Interviewer: The target is a bacterial glyoxalase/bleomycin resistance protein/dioxygenase.

Target sequence: MKMNPVIHFEMPANDRERMSDFYSGVFGWQMNMMGPDMGNYVIAMTTDSDEKGPKKPRAINGGFFHVTDDNPMKHPSVVIQVEDIKEHNERLK

Starting antibody Fv, numbered sequentially along each chain: VH: EVKLLESGPGLVQPSQTLSLTCTVSGFPLILHVLSWVRQPPGKGLEWIAAILPNGNTAYNSALKSRLSINRDTSKSQVFLKMNSLQTEDTAIYFCTRDEFGRPLAYWGPGTMVTVSS VL: DIQMTQSPPSLSASLGDKVTITCQASQDIDNYLAWYQQKPGKAPRQLIRYASTPDLGTPSRFSGSGSGRDFSFSISNVASEDIASYYCLQTMYSRTFGAGTKLEIK

Modelled complex:
């Protein structure tokens, strides 16, 4: 039986600039704001990361999605990876 | 080092479905926007589709009804499917990755797809 | 959808010339425009983002300007290694490339 980890979080944002300023100012997150072409999504790096993922144990990175009038009731969620553990381990070498 | 490598069938017949794979290395796939861009021989570039870190997708509106972009983060792979191929779909297909603040910053070498009877 | 009108479709220049390529958007895209260089047989390379911000490693002879609907890309002191096709890309409403400009050295 394999376990499928949480690898990413998703948070709603109405005011992505204010939200980005908060997390970068208070917690030092790197907030990469996508343009309108990508739905005004914001990528949140909570820790130094490389091709193997977060460099800190137990850390995860995430994103902030834009809340629109079409979908006004959005909730935080997590992204669960269904992955081949053998391939993941080979990438860590 | 950021690397992207496209692979595909080379030659396909009209009305068939194109399946392309982009295998990436040097970065965690889940943290980046990945796109497909195509270029018919002797012609310009055309952006086709993207997949965002959260799994959301974006498509070129003219092609959207025939396209599907997916990924397998455990294999570091992004996939493109295009249904109902026609000869005008003949092109080099590129896999690309955004960099923070820079759309389509990294490109693979491309793979040639020829749609012909 | 956004249409990007890029001019000219091709141009011929002498070494040391200054050349200018333009892109016009069908609607206001603020500064969400990038410029790409594609050498023959190669994948494109980004040179300019946000209309005027050079990418890391972009030679200083390449420059971009404009906002709203009208954008320009210039190469000063054209060199033989600048033989390529050049494309604008708008990134405000999805993603749309201009048709491209082929630069040749005469």
């Amino acid at each position: 039986m394999k376990m499928n980890p949480v690898i990413h979080f998703e948070m709603p944002a109405n005011d992505r600039e204010r939200m980005s300023d908060f997390y970068s100012g208070v917690f030092g997150w790197q907030m990469n704001m996508m343009g309108p072409d990508m739905g005004n999504y914001v990528i949140a790096m909570t820790t130094d990361s490389d091709e193997k993922g977060p460099k800190k144990p137990r850390a995860i990175n995430g994103g902030f999605f834009h809340v629109t009038d079409d979908n006004p009731m959005k909730h935080p969620s997590v992204v669960i990876q269904v992955e081949d553990i053998k391939e993941h381990n080979e990438r860590l070498k | 080092e950021v690397k992207l490598l496209e692979s595909g069938p080379g030659l396909v017949q009209p009305s068939q479905t194109l399946s392309l794979t982009c295998t990436v290395s040097g970065f965690p796939l889940i943290l980046h926007v990945l796109s497909w861009v195509r270029q018919p021989p002797g012609k310009g570039l055309e952006w086709i589709a993207a997949i965002l870190p959260n799994g959301n997708t974006a498509y070129n509106s003219a092609l959207k009804s025939r396209l599907s972009i997916n990924r397998d983060t455990s294999k570091s792979q992004v996939f493109l499917k295009m249904n109902s191929l026609q000869t005008e779909d003949t092109a080099i297909y590129f896999c690309t990755r955004d960099e923070f603040g820079r759309p389509l910053a990294y490109w693979g070498p491309g793979t040639m797809v020829t749609v012909s009877s | 959808d956004i249409q990007m009108t890029q001019s000219p479709p091709s141009l011929s220049a002498s070494l040391g010339d200054k050349v200018t390529i333009t892109c016009q958007a069908s609607q206001d895209i603020d500064n969400y425009l990038a410029w790409y260089q594609q050498k023959p047989g190669k994948a494109p390379r980004q040179l300019i983002r946000y209309a005027s911000t050079p990418d890391l490693g972009t030679p200083s002879r390449f420059s971009g300007s404009g906002s709203g609907r009208d954008f320009s890309f210039s190469i000063s002191n054209v060199a033989s290694e600048d033989i390529a096709s050049y494309y604008c890309l708008q990134t405000m409403y999805s993603r749309t490339f201009g048709a491209g400009t082929k630069l040749e050295i005469k």

Designer: Every structure and outcome here is a computer prediction, with no lab measurement behind it.

Interviewer: What does heavy-chain A58K do in the first trial?

Designer: It ranks better and becomes the running best. In CDR-H2, the alanine only grazes target M38, whereas the lysine packs against it. The gain probably comes from lysine's long hydrocarbon stem reaching a methionine that a methyl group cannot cover.

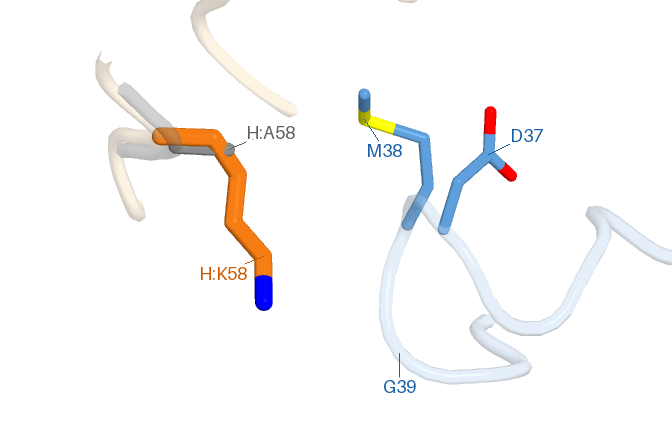
Heavy-chain A58K near target D37, M38 and G39, with the old side chain gray, the new one orange and target residues blue. The close-ups each come from a single predicted structure, whose polar contacts are dashed; a bond that most other predictions lack is treated as absent in the text.

Interviewer: What about light-chain Y93H?

Designer: It is predicted to be neutral and is not kept. The CDR-L3 tyrosine brushes target D37, and the histidine has no lasting contact. Light-chain T91 gains a backbone hydrogen bond with D37, to no evident benefit.

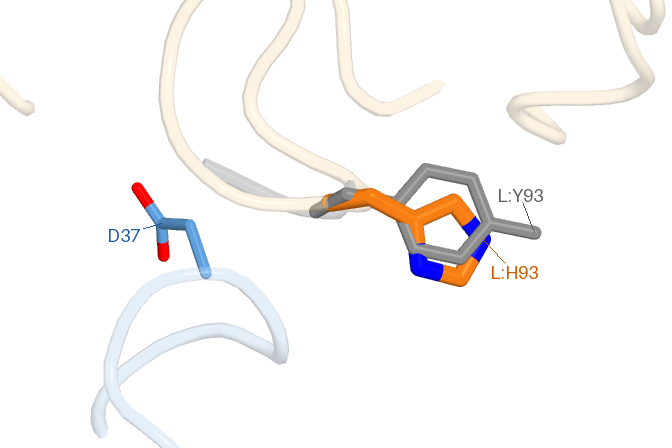
Light-chain Y93H beside target D37.

Interviewer: And heavy-chain P28M with P53L?

Designer: That pair ranks far worse. The CDR-H1 proline, P28, normally rests on target D50 and E51, and P53 in CDR-H2 on target Y41 and I43. The variant cannot be placed reliably, so there are no new contacts to interpret. Losing a proline may reshape either loop.

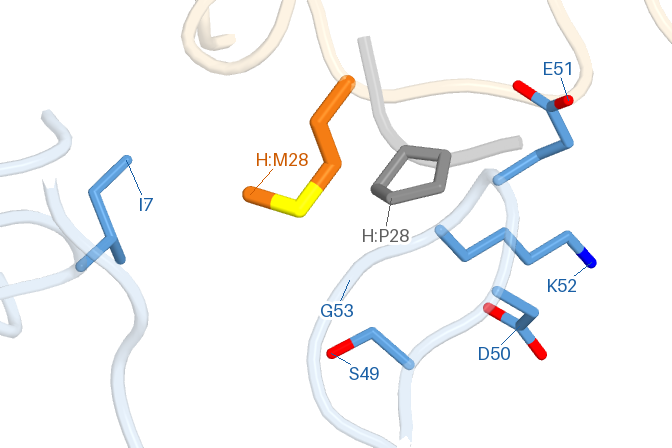
Heavy-chain P28M with target I7, the S49 to K52 stretch and G53.

Interviewer: How does heavy-chain I30L fare with light-chain Y93H?

Designer: They are predicted to improve binding, and both carry forward. The CDR-H1 isoleucine packs on target I7 and H8, the leucine only on I7. Heavy-chain V33 loses target M34, and light-chain H93 again has no stable contact. Since Y93H alone is neutral, I30L probably matters more, though the contacts don't explain the gain.

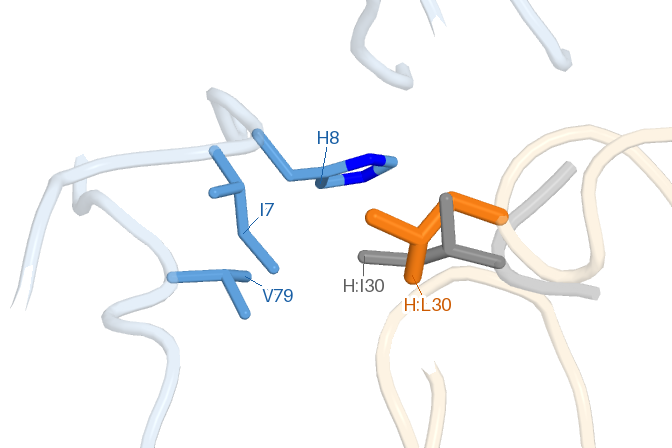
Heavy-chain I30L near target I7, H8 and V79.

Interviewer: What happens with heavy-chain P28S?

Designer: The ranking hardly moves, so the running best stands. Proline's packing on target D50 gives way to a hydrogen bond between the two backbones. Serine has the backbone NH that proline lacks, and the exchange looks roughly even.

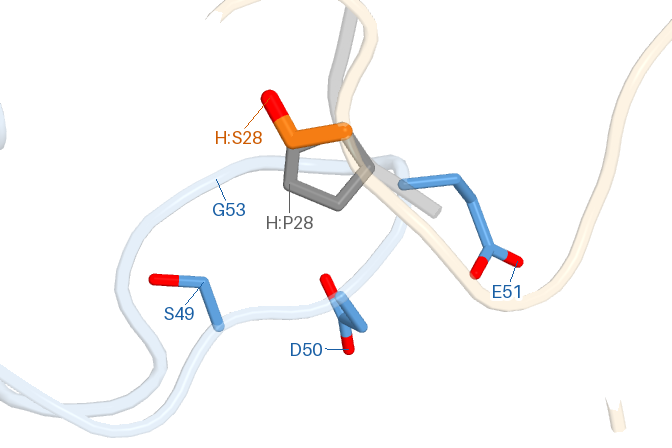
Heavy-chain P28S beside target S49, D50, E51 and G53.

Interviewer: And light-chain Y32F?

Designer: This is predicted to be neutral and is left out. Both CDR-L1 rings pack against target P36. Aromatic faces suit proline, and the tyrosine hydroxyl appears dispensable.

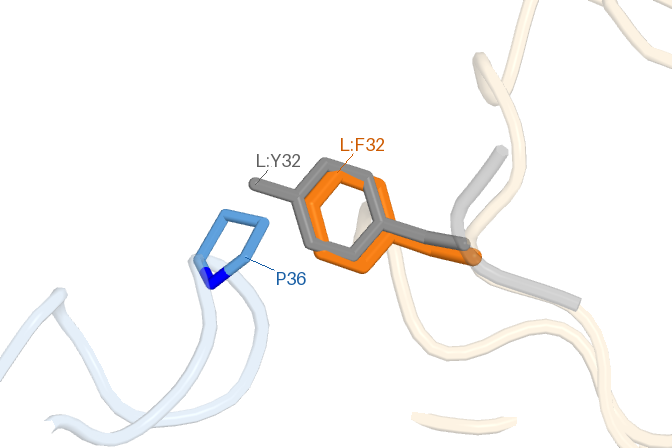
Light-chain Y32F beside target P36.

Interviewer: What comes of heavy-chain L31D with light-chain S94P?

Designer: They rank better and form the new running best. Heavy-chain L31 packs on target I43, M45 and N61. The aspartate gives up I43, keeps the other two and hydrogen-bonds to target H8 and N61, plausibly suiting these polar neighbors. Light-chain S94 skims target D37, while the proline makes no consistent contact.

Elsewhere, heavy-chain P28, L30 and V33 gain packing on target S49, H8 and M34 respectively, while heavy-chain N54 loses its hydrogen bond to target E10. Neither substitution can be credited alone.

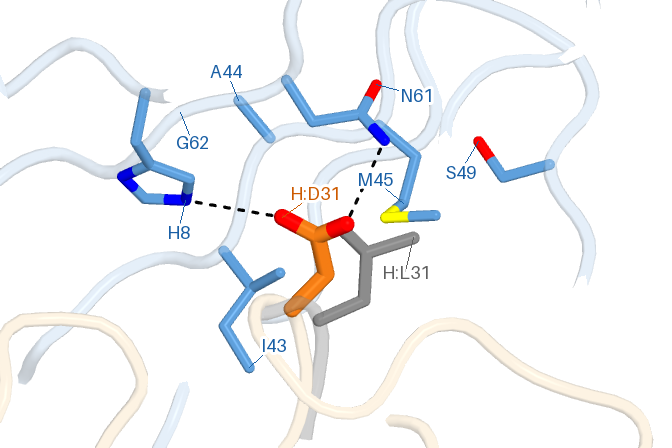
Heavy-chain L31D among target H8, I43, M45 and N61.

Interviewer: Next, what about heavy-chain G26L, F27R and L52K?

Designer: The trio is predicted to impair binding severely. Heavy-chain G26 has a backbone hydrogen bond to target E51 that leucine loses. Position 27 stays at the fringe of target D50 and E51. Heavy-chain L52 packs on target M38 and Y41, whereas lysine drops Y41, keeps M38 and bonds to its backbone. Heavy-chain D31 also loses its bond to target H8. A charge may sit poorly between methionine and tyrosine, but any of the three could be responsible.

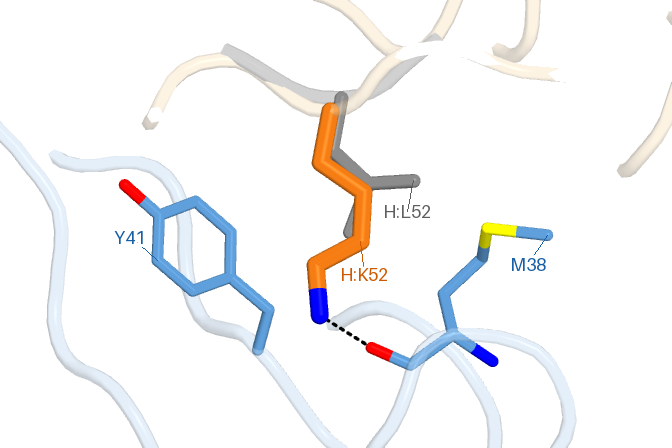
Heavy-chain L52K near target M38 and Y41.

Interviewer: How do heavy-chain G26N and A50F compare?

Designer: They rank worse. The asparagine preserves the backbone bond to target E51. In CDR-H2, alanine packs on target M38, and phenylalanine reaches target D37 as well. However, heavy-chain K58 loses M38, light-chain R95 loses its packing on D37, and heavy-chain V33 loses target M34. The ring may crowd its neighbors, although G26N could also contribute.

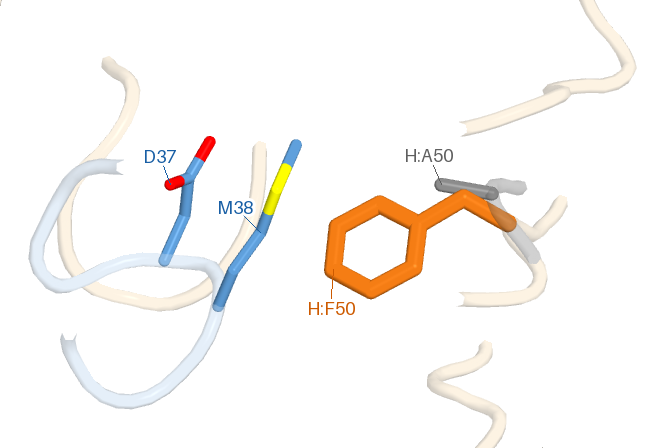
Heavy-chain A50F near target D37 and M38.

Interviewer: What about heavy-chain L52I with D98S?

Designer: The prediction is neutral, and neither is retained. Isoleucine packs on target M38 and Y41 just as leucine does, suggesting that a similarly sized hydrophobe serves. In CDR-H3, both aspartate and serine only skim target M34. Heavy-chain H32 picks up target M45 without a clear payoff.

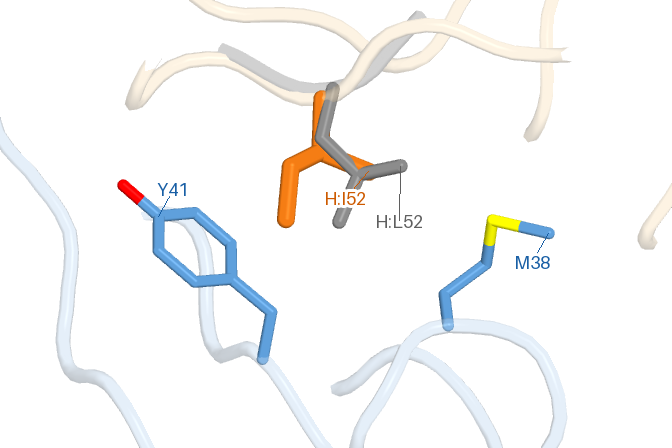
Heavy-chain L52I beside target M38 and Y41.

Interviewer: And heavy-chain G26N with F27Y?

Designer: This combination is predicted to be deleterious. The backbone bond to target E51 survives, and the tyrosine remains marginal to target D50 and E51, now also grazing target M45. The hydrogen bond to target H8 shifts from heavy-chain D31 to the heavy-chain L30 backbone. These contacts explain little. Both trials containing G26N rank worse, hinting that the loop prefers glycine's flexibility, but G26N is not isolated.

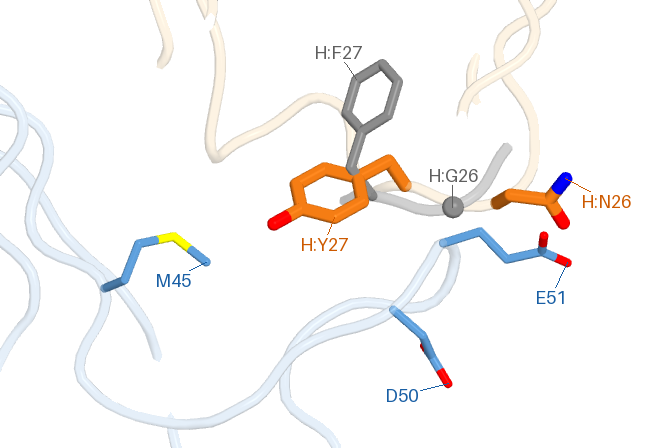
Heavy-chain F27Y and G26N near target M45, D50 and E51.

Interviewer: What does heavy-chain P53L do by itself?

Designer: It ranks far worse. Leucine still packs on target Y41 and I43, but neighboring heavy-chain N54 loses Y41. I infer that proline's compact, rigid ring holds CDR-H2 in a shape that fits this surface. This substitution could be enough to explain the earlier result with P28M.

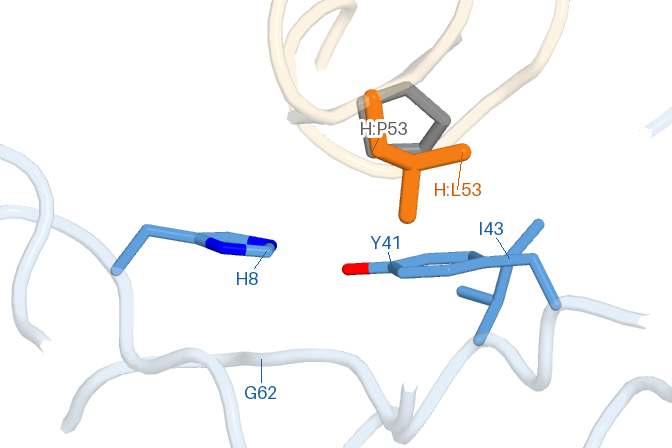
Heavy-chain P53L near target H8, Y41 and I43.

Interviewer: What about heavy-chain P28S, G55E and L104F together?

Designer: They are predicted to be beneficial, and all three join the running best. The proline packs on target M45, S49 and D50, while serine merely brushes target D50, E51 and G53. Positions 55 and 104 make no persistent target contact before or after. The heavy-chain L30 backbone takes over the bond to target H8 from heavy-chain D31, which also loses packing on target N61. Light-chain M92 loses packing on target P36.

The contacts don't account for the gain. P28S is neutral on an earlier background, so indirect effects on loop shape are possible, but no single substitution earns the credit.

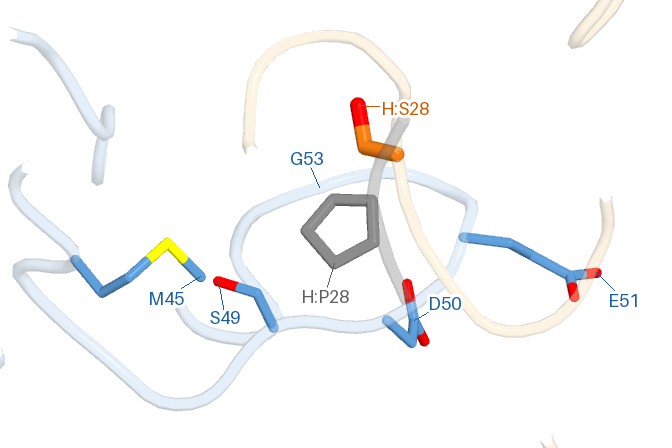
Heavy-chain P28S near target M45, S49, D50, E51 and G53.

Interviewer: How do heavy-chain S28K, P53I and D98Y fare?

Designer: They rank much worse, although each touches more of the target. Lysine goes beyond serine's glancing contacts to pack on target E51, K52 and G53. Isoleucine adds target H8 to proline's Y41 and I43. Tyrosine reaches target M34 and I43, where aspartate has no steady partner. Meanwhile, heavy-chain L30 loses its bond to H8 and heavy-chain L52 loses target M38. Given P53L, removing the proline is my main suspect.

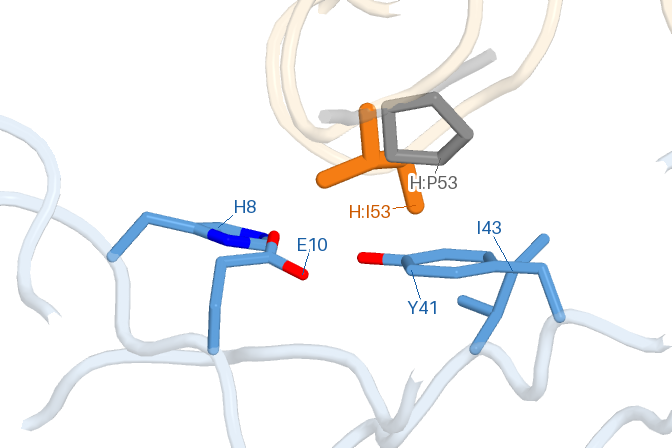
Heavy-chain P53I among target H8, E10, Y41 and I43.

Interviewer: And heavy-chain N54H and D98W with light-chain Y32L?

Designer: The set is predicted to impair binding. Heavy-chain N54 packs on target E10 and Y41, but histidine keeps only E10. Tryptophan makes new contacts with target N32 and M34, the light-chain leucine still meets target P36, and light-chain M92 gains a backbone bond with target D37. Losing Y41 or the aromatic ring against P36 may outweigh those additions, though the causes cannot be separated.

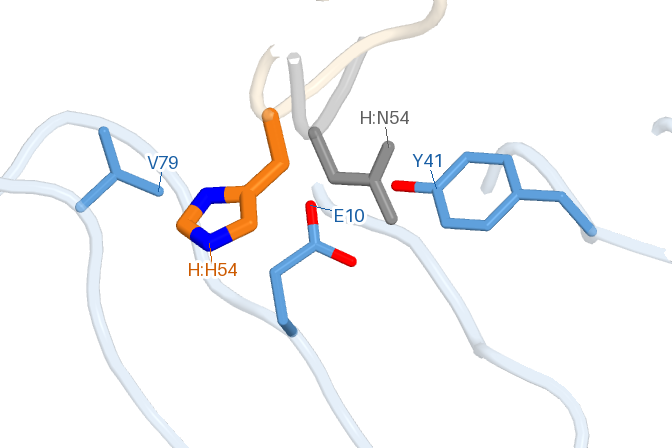
Heavy-chain N54H near target E10, Y41 and V79.

Interviewer: What happens with heavy-chain D31F and L52F?

Designer: The ranking is far worse. At position 31, phenylalanine trades packing on target M45 and the hydrogen bond to target N61 for packing on target I43. At 52, the ring keeps target M38 and Y41. Heavy-chain L30 loses target H8 entirely, and heavy-chain N54 loses Y41.

Heavy-chain N54 does regain its bond to target E10, while heavy-chain D98 and light-chain M92 pack on target M34 and P36 respectively. Still, the added bulk seems to unsettle both heavy-chain loops.

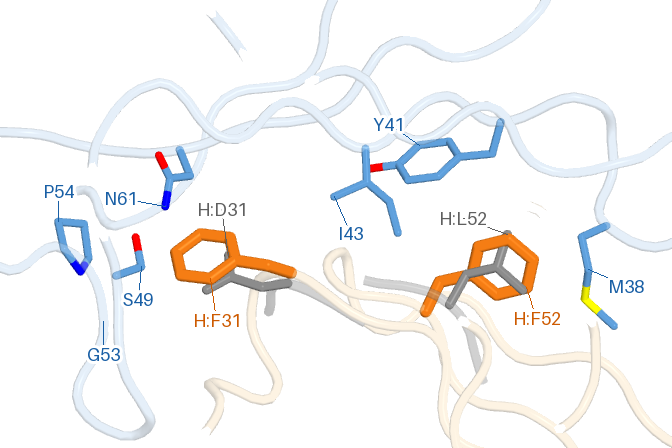
Heavy-chain D31F and L52F with target M38, Y41, I43 and N61.

Interviewer: What about heavy-chain F27R with light-chain M92V?

Designer: They are predicted to be strongly deleterious. Where phenylalanine only skirts target D50 and E51, arginine bonds to the target I7 backbone, forms a backbone bond with E51 and packs on target K52, G53 and P54. The valine replaces light contact with target P36 and D37 by a backbone bond to D37. These gains don't explain the drop. Phenylalanine may support CDR-H1 from within, which would fit the poor ranking of every variant replacing it, though none does so alone.

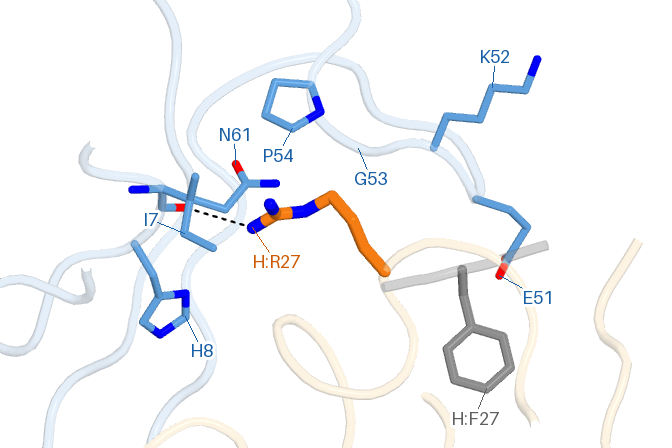
Heavy-chain F27R near target I7, E51, K52, G53 and P54, with the old binder laid onto the new pose.

Interviewer: And light-chain M92G?

Designer: It ranks about the same and is not adopted. Methionine and glycine both make only faint contact with target P36 and D37, so this side chain seems to contribute little here.

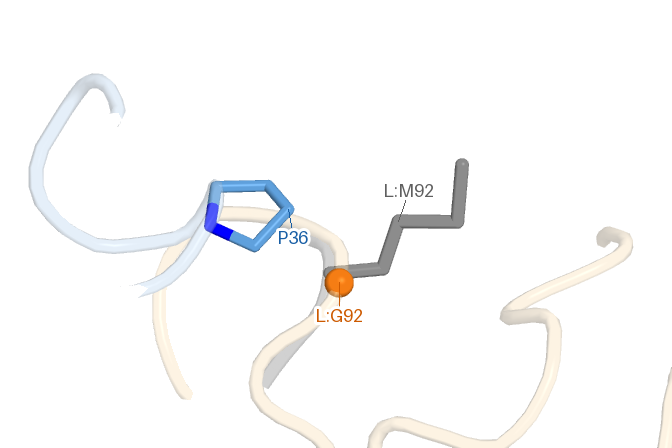
Light-chain M92G beside target P36.

Interviewer: Which design comes out best overall?

Designer: The one with heavy-chain P28S, I30L, L31D, G55E, A58K and L104F, plus light-chain Y93H and S94P. It ranks far better than the start, with moderate confidence in its predicted interface.

Its sequence is: VH: EVKLLESGPGLVQPSQTLSLTCTVSGFSLLDHVLSWVRQPPGKGLEWIAAILPNENTKYNSALKSRLSINRDTSKSQVFLKMNSLQTEDTAIYFCTRDEFGRPFAYWGPGTMVTVSS VL: DIQMTQSPPSLSASLGDKVTITCQASQDIDNYLAWYQQKPGKAPRQLIRYASTPDLGTPSRFSGSGSGRDFSFSISNVASEDIASYYCLQTMHPRTFGAGTKLEIK

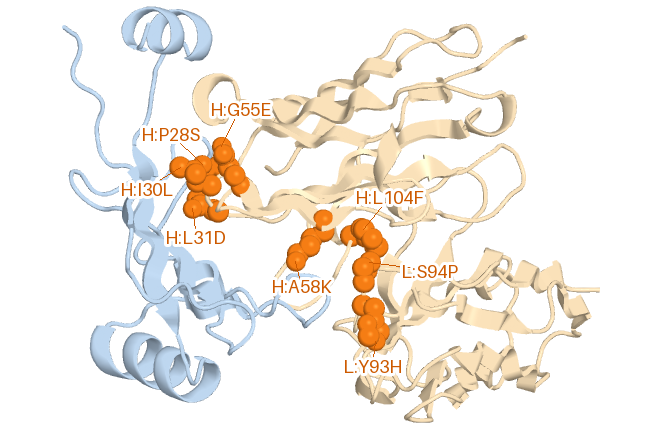
The whole final complex, with the target pale blue, the binder pale orange and side chains that differ from the start as orange spheres.

Interviewer: So what does this target want from a binder?

Designer: The predictions favor close packing around target M38, Y41 and I43. On the heavy chain, that means small A50, a medium hydrophobe such as leucine or isoleucine at 52, proline at 53, compact polar N54 beside target E10 and Y41, and a long side chain at 58.

In CDR-H1, they favor G26 bonding through its backbone to target E51, leucine at 30 against target I7 and H8, and aspartate at 31 bonding to target N61. Heavy-chain V33 and F100 supply hydrophobic contact with target M34 and N32 respectively. On the light chain, either tyrosine or phenylalanine at 32 covers target P36, while T91 and the R95 salt bridge hold target D37, though those two are never varied.

Above all, the predictions argue against replacing heavy-chain P53. More tentatively, since the evidence comes from combinations, they disfavor changing heavy-chain G26 or F27, putting a charge at 52, or adding large rings at 31, 50, 52 or 98. Extra contacts often accompany a worse ranking here, so preserving the fit of the existing loops appears to matter more.